# Nanobody variants against a Solirubrobacter histidine kinase

The nanobody covers a patch of β-strands and adjoining loops on a histidine kinase from Solirubrobacter. This surface mixes small side chains with charged ones, most of them acidic.

Target sequence, possibly a single domain: MSEIRTLVGEAAIPVALDTTGEPRHVPEIVGASAHRVIRTALDAASSASEASVVIEYVPGALVIQVDDDGGGRCSRDFAELRELAAALGGGLRATAGPDGFRVRAWLPTEGQPPSPGAPPAPR

Starting nanobody: QLQLQESGPGLVKPSETLSLTCTVSKGSVSFKIFLWGWIRQPPGKGLEWIGHIRSTGTAYYEPSLENRVTISVDTSKNQFSLKLSSVTAADTAVYYCARWRFGGELSHRGQGTLVTVSS

Predicted starting complex, target first:
């Protein structure tokens, strides 16, 4: 958490950081993965003037959502992040919308990873 | 953590204007990616969306209230406001200020303040 707060504070644009749900300890790999999702999403927001980061604690997972008000282009970072989330049994979706761009990842915090080579479908 | 606090008179006479202010702490109304606005809950009823506004001035209102409602932002005071004109007893409710993300998800809501319309 403090590392994510530092990351957000060092961003080149203003970032609103919110945490929802009941905070709990998460495995170190899940926390590191969340940090990487946020860093990569914020770095890809080069045309944005503002961003929002939500860290959402849900049963069985940590959900990360990064929204920015920029348009256009951040395609190449998704393959690596998607593989990162899939290795934990989760997924990542990146969506361009009328108001900007959204990256949403869910990172399972419980149980063992899924079988190799069979990533789950994201929601 | 973002904090939203409603303030204003708890009693308004019929035909007058209901006026409320929301003070934002640990956050900024000038963030353009959010929407700032109001919802209410009349006694014994569910939540009703009143409207919201971007800091750039674009506002969206519930169609049945559109001709009576104004939402404004004051970035210098980190506040936004509600004015609802020509009130009747039907406007008695708990009023909440709130923040939405783009896409329409409610992200935060204040504690609420009861406004009674009564002679």
């Amino acid at each position: 958490m403090s590392e994510i707060r530092t990351l957000v504070g060092e961003a080149a644009i203003p970032v609103a950081l919110d945490t929802t749900g009941e905070p709990r300890h998460v495995p170190e790999i899940v926390g590191a993965s969340a940090h990487r999702v946020i860093r990569t999403a914020l770095d890809a927001a080069s045309s944005a003037s503002e961003a929002s980061v939500v860290i959402e604690y849900v049963p069985g997972a940590l959900v990360i959502q990064v929204d920015d008000d920029g348009g256009g282009r951040c395609s190449r970072d998704f393959a690596e992040l998607r593989e990162l989330a899939a290795a934990l049994g989760g997924g990542l979706r990146a969506t361009a919308g009328p108001d900007g761009f959204r990256v949403r990842a869910w990172l399972p915090t419980e149980g063992q990873p899924p079988s190799p080579g069979a990533p789950p479908a994201p929601r | 953590q973002l904090q939203l606090q409603e303030s204003g008179p708890g009693l308004v006479k019929p035909s007058e204007t209901l006026s409320l202010t929301c003070t934002v702490s640990k956050g900024s109304v000038s963030f353009k990616i959010f929407l700032w606005g109001w919802i209410r809950q009349p006694p014994g009823k569910g939540l009703e969306w009143i409207g919201h506004i971007r800091s750039t001035g674009t506002a969206y209102y519930e169609p049945s209230l559109e001709n009576r409602v104004t939402i404004s932002v004051d970035t210098s005071k980190n506040q936004f406001s509600l004015k609802l004109s020509s009130v009747t007893a039907a406007d008695t409710a708990v009023y909440y200020c709130a923040r939405w993300r783009f896409g329409g998800e409610l992200s935060h809501r204040g504690q609420g303040t009861l406004v009674t319309v009564s002679s």

All structures and changes in binding described here are computed predictions, not laboratory measurements. Numbering is sequential along each chain and follows no antibody scheme. Each step applies one or more swaps to the baseline, the best design up to that point.

## Step 1: R101D/F102I

In CDR3, binder R101 hydrogen-bonds to target S52, and binder F102 lies against target D67, D99, G100 and F101. Predicted binding is improved, and both swaps enter the baseline.

D101 forms a salt bridge with target R102 and a hydrogen bond with target Q65, while I102 contacts target D67, D69 and D99. The new bridge may outweigh repulsion between D101 and nearby target D67, although neither swap is tested alone.

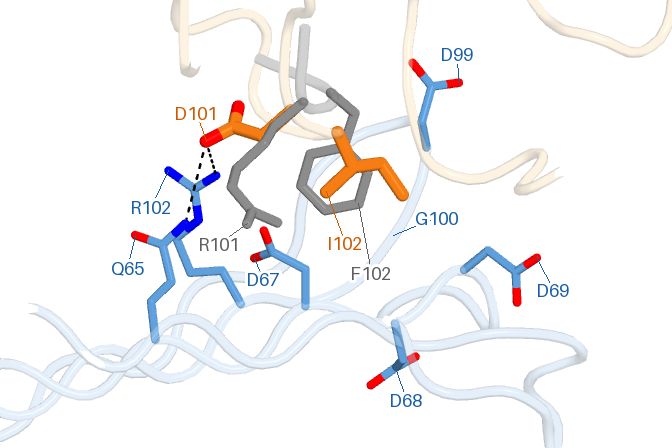
R101D/F102I near target Q65, D67, D99 and R102, with old side chains gray, new ones orange and target residues blue. Here and below, any dashes link polar atoms that lie close in one sampled model; the text follows the consensus of the predictions, so the two can differ.

## Step 2: I33L

I33 in CDR1 makes a backbone hydrogen bond with target E50 and rests against E50, A51, D67 and D68. The variant scores below the baseline and is dropped.

Leucine keeps the hydrogen bond but trades target D67 for S52 and D69. Since the two side chains are isomers, isoleucine's β-branched shape may fit better.

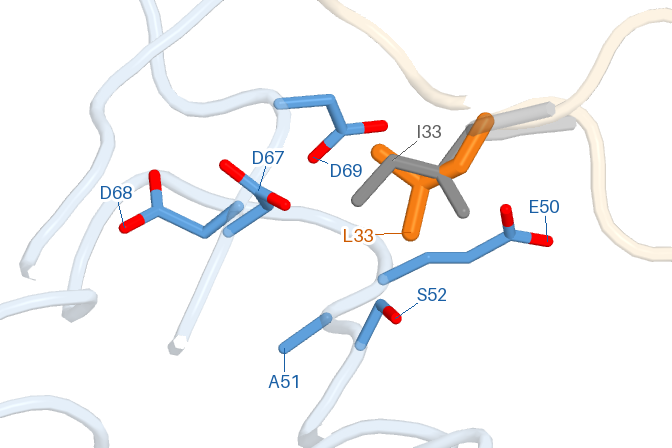
I33L beside target E50, A51, S52 and D67 to D69.

## Step 3: G103Q

G103 in CDR3 only grazes target R102. Computed binding goes up, and Q103 is carried forward.

Glutamine lies against that arginine, probably filling space that glycine leaves empty.

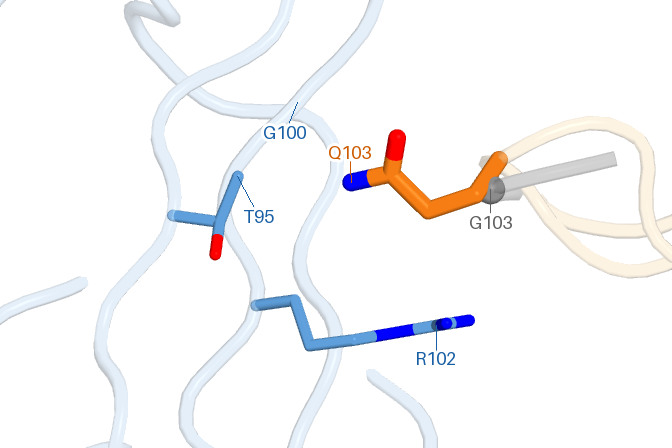
G103Q with target T95, G100 and R102.

## Step 4: L35A

L35 in CDR1 has no consistent contact with the target. Predicted binding is essentially unchanged, and the baseline keeps leucine.

Alanine also stays clear of the target. A hydrogen bond from binder Q1 to the backbone of target T19 disappears, apparently at little cost.

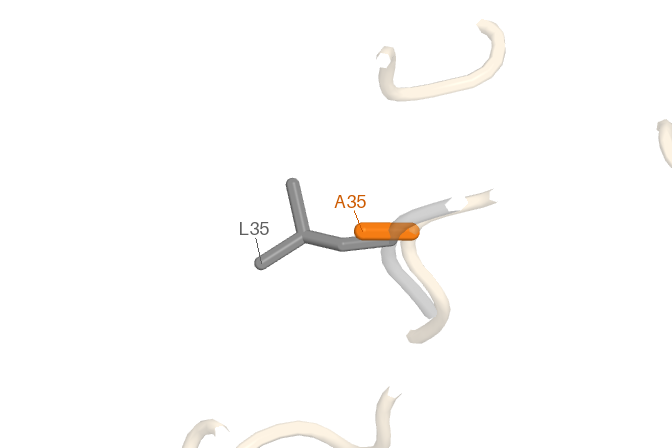
L35A, with no target residue near enough to draw.

## Step 5: K32R/D101R

K32 in CDR1 rests on target E50 and shares a backbone hydrogen bond with it, while binder D101 bridges to target R102. The pair ranks far lower and is discarded.

The nanobody adopts a different pose. R32 forms a salt bridge with target E56 but sits near the like-charged R104, and binder R101 pairs with target E50 and D69. Reversing the charge may draw CDR3 toward these acidic loops, though either swap could contribute.

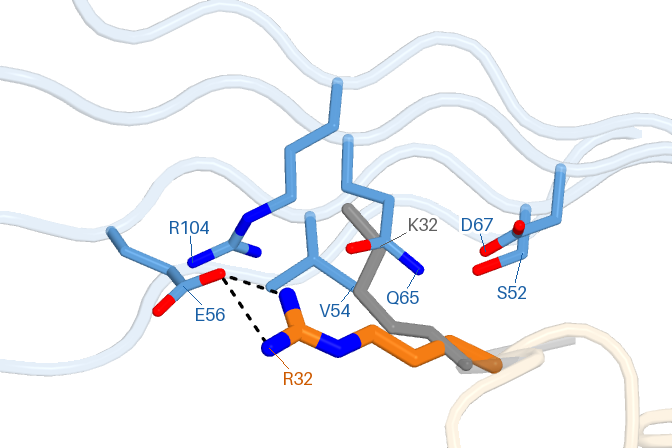
K32R near target S52, E56, D67 and R104, with the old binder laid onto the new pose.

## Step 6: F34V/H108T

F34 in CDR1 covers target A16 and S52, and H108 in CDR3 hydrogen-bonds to target D18. Predicted binding is reduced, so neither swap is kept.

V34 makes no lasting contact, T108 hardly reaches target D18, and binder E105 loses its salt bridge with target R102. Both replacements may be too short, but their effects cannot be separated.

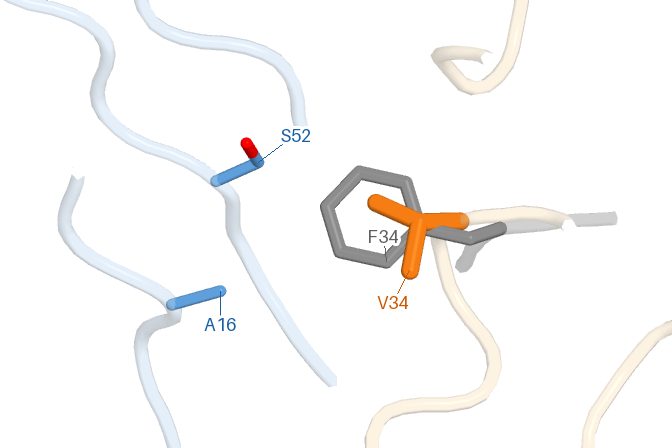
F34V next to target A16 and S52.

## Step 7: K32H/D101N

Binder K32 contacts target E50, and binder D101 pairs with target R102. Computed binding goes down sharply, and the baseline stands.

In an altered pose, H32 meets target V54, Q65 and D67, while N101 only brushes target E50. Neutral asparagine cannot form a salt bridge, so losing that anchor is a plausible cause here and in step 5. Both steps, however, also replace K32.

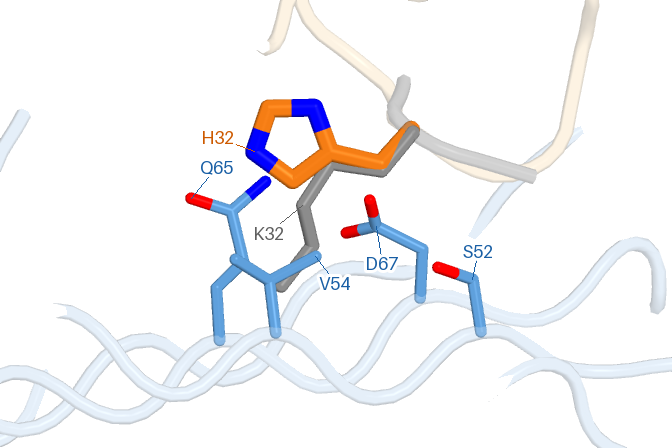
K32H near target V54, Q65 and D67, with the old binder superposed on the new pose.

## Step 8: K32R/I102F

Binder K32 sits against target E50, and binder I102 against target D67, D69 and D99. This variant scores far below the baseline and is set aside.

R32 keeps the E50 contacts and adds a hydrogen bond to target S49. Binder F102 regains its starting contacts, while binder I33 loses its packing against target E50. These modest changes do not readily explain so large a drop.

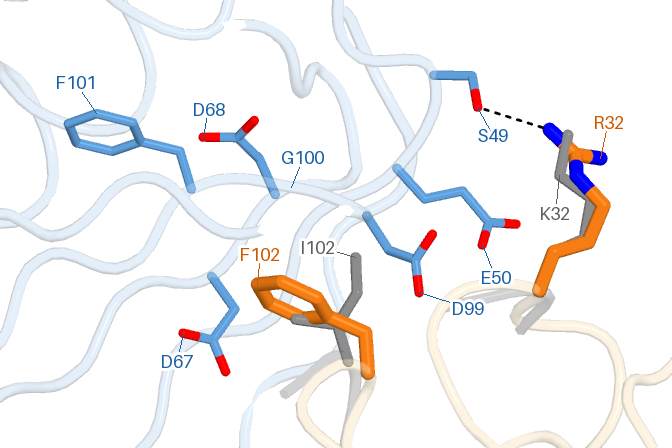
K32R/I102F with target S49, E50, D67 and D99 to F101.

## Step 9: Y60E/Q103F

Y60 in CDR2 has no regular target partner, and binder Q103 leans on target R102. The variant ranks higher and becomes the baseline.

F103 spreads across target T95, A96, G97, G100, F101 and R102, where the glycines probably leave a flat surface suited to an aromatic ring. E60 makes no stable contact, so F103 is the likelier contributor, although this step does not isolate it.

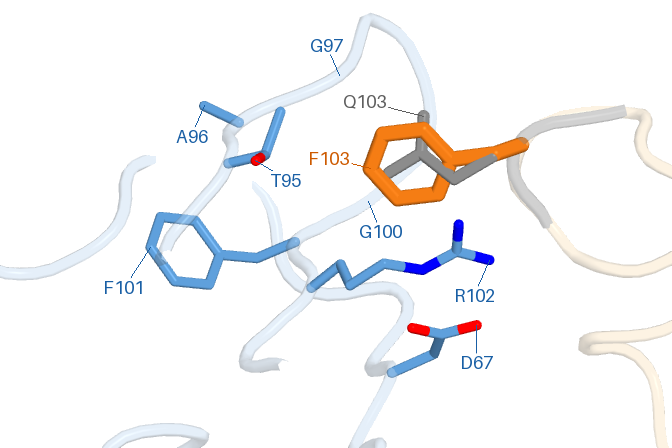
Q103F beside target T95 to G97 and G100 to R102.

## Step 10: I33L/F103G

Binder I33 touches target E50, A51, D67 and D68, and binder F103 covers the strands around target G97 and G100. Predicted binding is greatly reduced, and both swaps are rejected.

L33 gains target S52 but loses D67 and D68, and G103 retains only a slight touch on target R102. The drop exceeds that of I33L alone in step 2, suggesting that the ring matters.

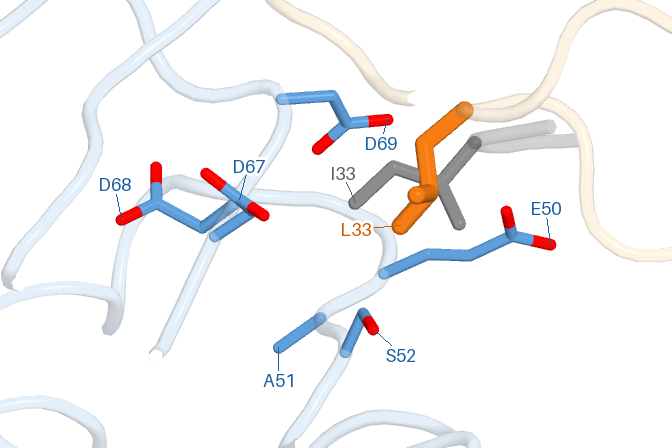
I33L among target E50 to S52 and D67 to D69.

## Step 11: K32H/I33R

Binder K32 and I33 both contact target E50 and form backbone hydrogen bonds with it. The result ranks far below the baseline, which is retained.

The nanobody cannot be placed reliably, so its new contacts are unknown. Arginine may be too long for the space I33 occupies, despite the acidic surroundings, but H32 could also be responsible.

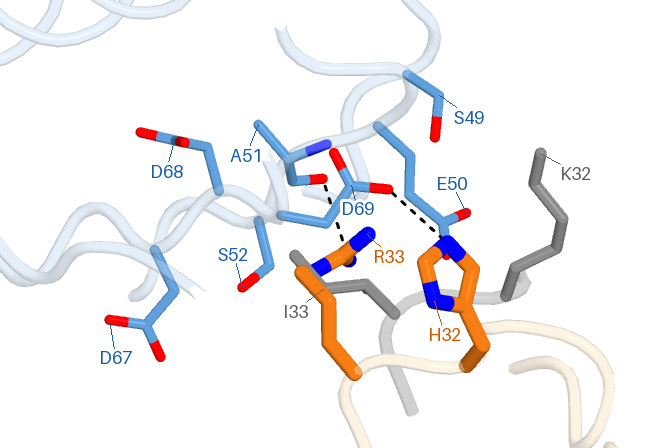
K32H/I33R near target S49 to S52 and D67 to D69.

## Step 12: F31R/F103G

F31 in CDR1 lies over target P14, V15, A16 and E50, while binder F103 covers the patch around target G97. Computed binding goes down steeply, and the variant is dropped.

No dependable pose emerges. Removing both rings probably costs nonpolar contact at separate parts of the site.

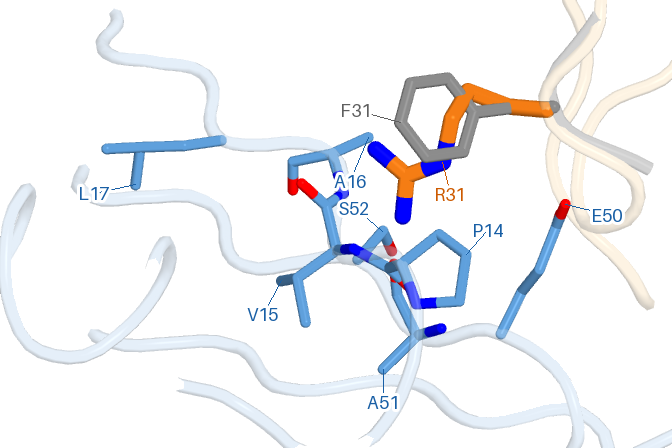
F31R near target P14, V15, A16 and E50, with the variant laid onto the earlier pose.

## Step 13: I102V

Binder I102 now touches target D67, D69, D99 and G100. The variant scores about level with the baseline, and isoleucine stays.

Valine keeps target D67 and D99, while binder I33 picks up target D69. Isoleucine's extra carbon appears dispensable.

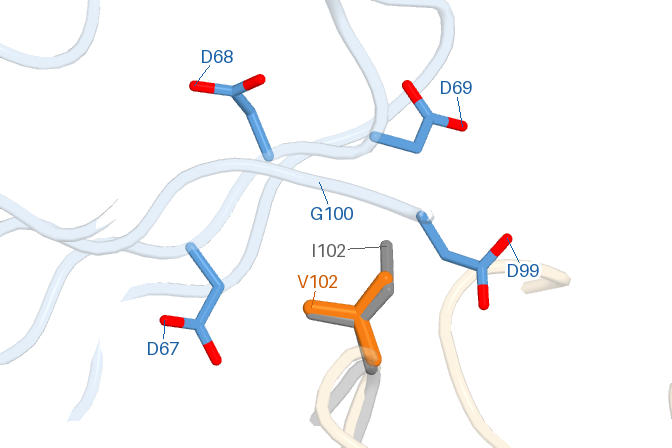
I102V with target D67, D69, D99 and G100.

## Step 14: R99Y/F103D

In CDR3, R99 forms a salt bridge with target D18, and binder F103 rests on the strands around target G100. With these swaps the design ranks much lower, so the baseline holds.

The pose is too uncertain to assign contacts. Tyrosine lacks the charge for the bridge, and aspartate replaces a ring with negative charge near an acidic surface. Either could account for the loss.

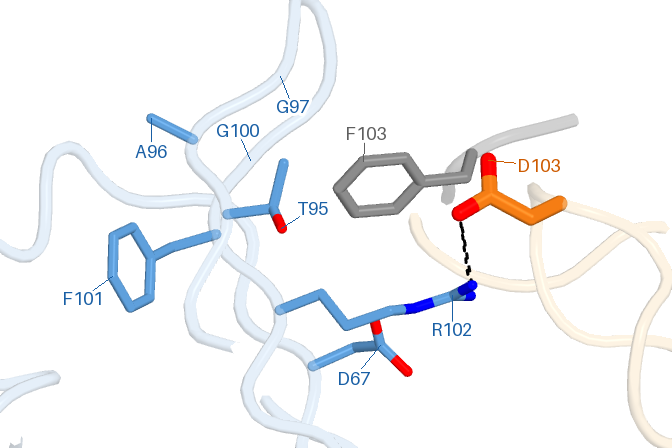
F103D near target D67, T95 to G97 and G100 to R102.

## Step 15: I33L/F103S

Binder I33 sits among target E50, A51, D67 and D68, and binder F103 spans target T95 to G97 and G100 to R102. Predicted binding is strongly reduced, and neither swap is adopted.

L33 shifts its contacts as in step 2, S103 scarcely reaches target R102, and binder I102 loses target G100. Serine, like glycine, seems too small to replace the ring.

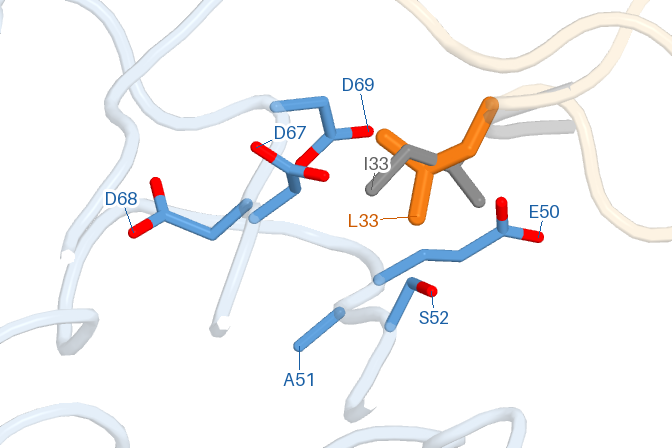
I33L alongside target E50, A51, S52 and D67 to D69.

## Final design

The best design comes from step 9. It carries Y60E/R101D/F102I/G103F, ranks far above the start and has a confidently predicted interface.

Final sequence: QLQLQESGPGLVKPSETLSLTCTVSKGSVSFKIFLWGWIRQPPGKGLEWIGHIRSTGTAEYEPSLENRVTISVDTSKNQFSLKLSSVTAADTAVYYCARWDIFGELSHRGQGTLVTVSS

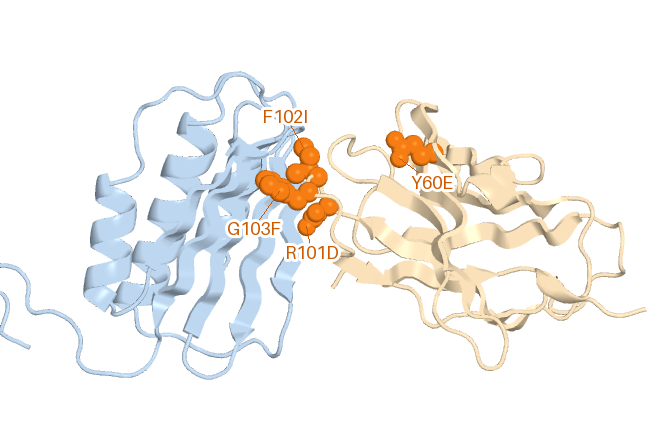
The final complex, with the target pale blue, the binder pale orange and side chains that differ from the start as orange spheres.

## What the target favors

CDR1 and CDR3 carry the modelled interface. In CDR1, the predictions favor phenylalanines at 31 and 34 around target A16, with K32 and I33 against target E50. The preference for isoleucine over leucine at 33 is tested directly, whereas the others rest on paired swaps.

In CDR3, they favor an aromatic ring at 103 over the glycine-containing strands and a compact β-branched residue, isoleucine or valine, at 102. They also favor matched charges, with binder R99 facing target D18 and binder D101 and E105 facing target R102.

Lower-ranked designs suggest avoiding small or charged replacements for the interface rings, loss of the salt bridges, and arginine or histidine at binder position 32. Binder positions 35 and 60 lack consistent target contacts and appear more tolerant.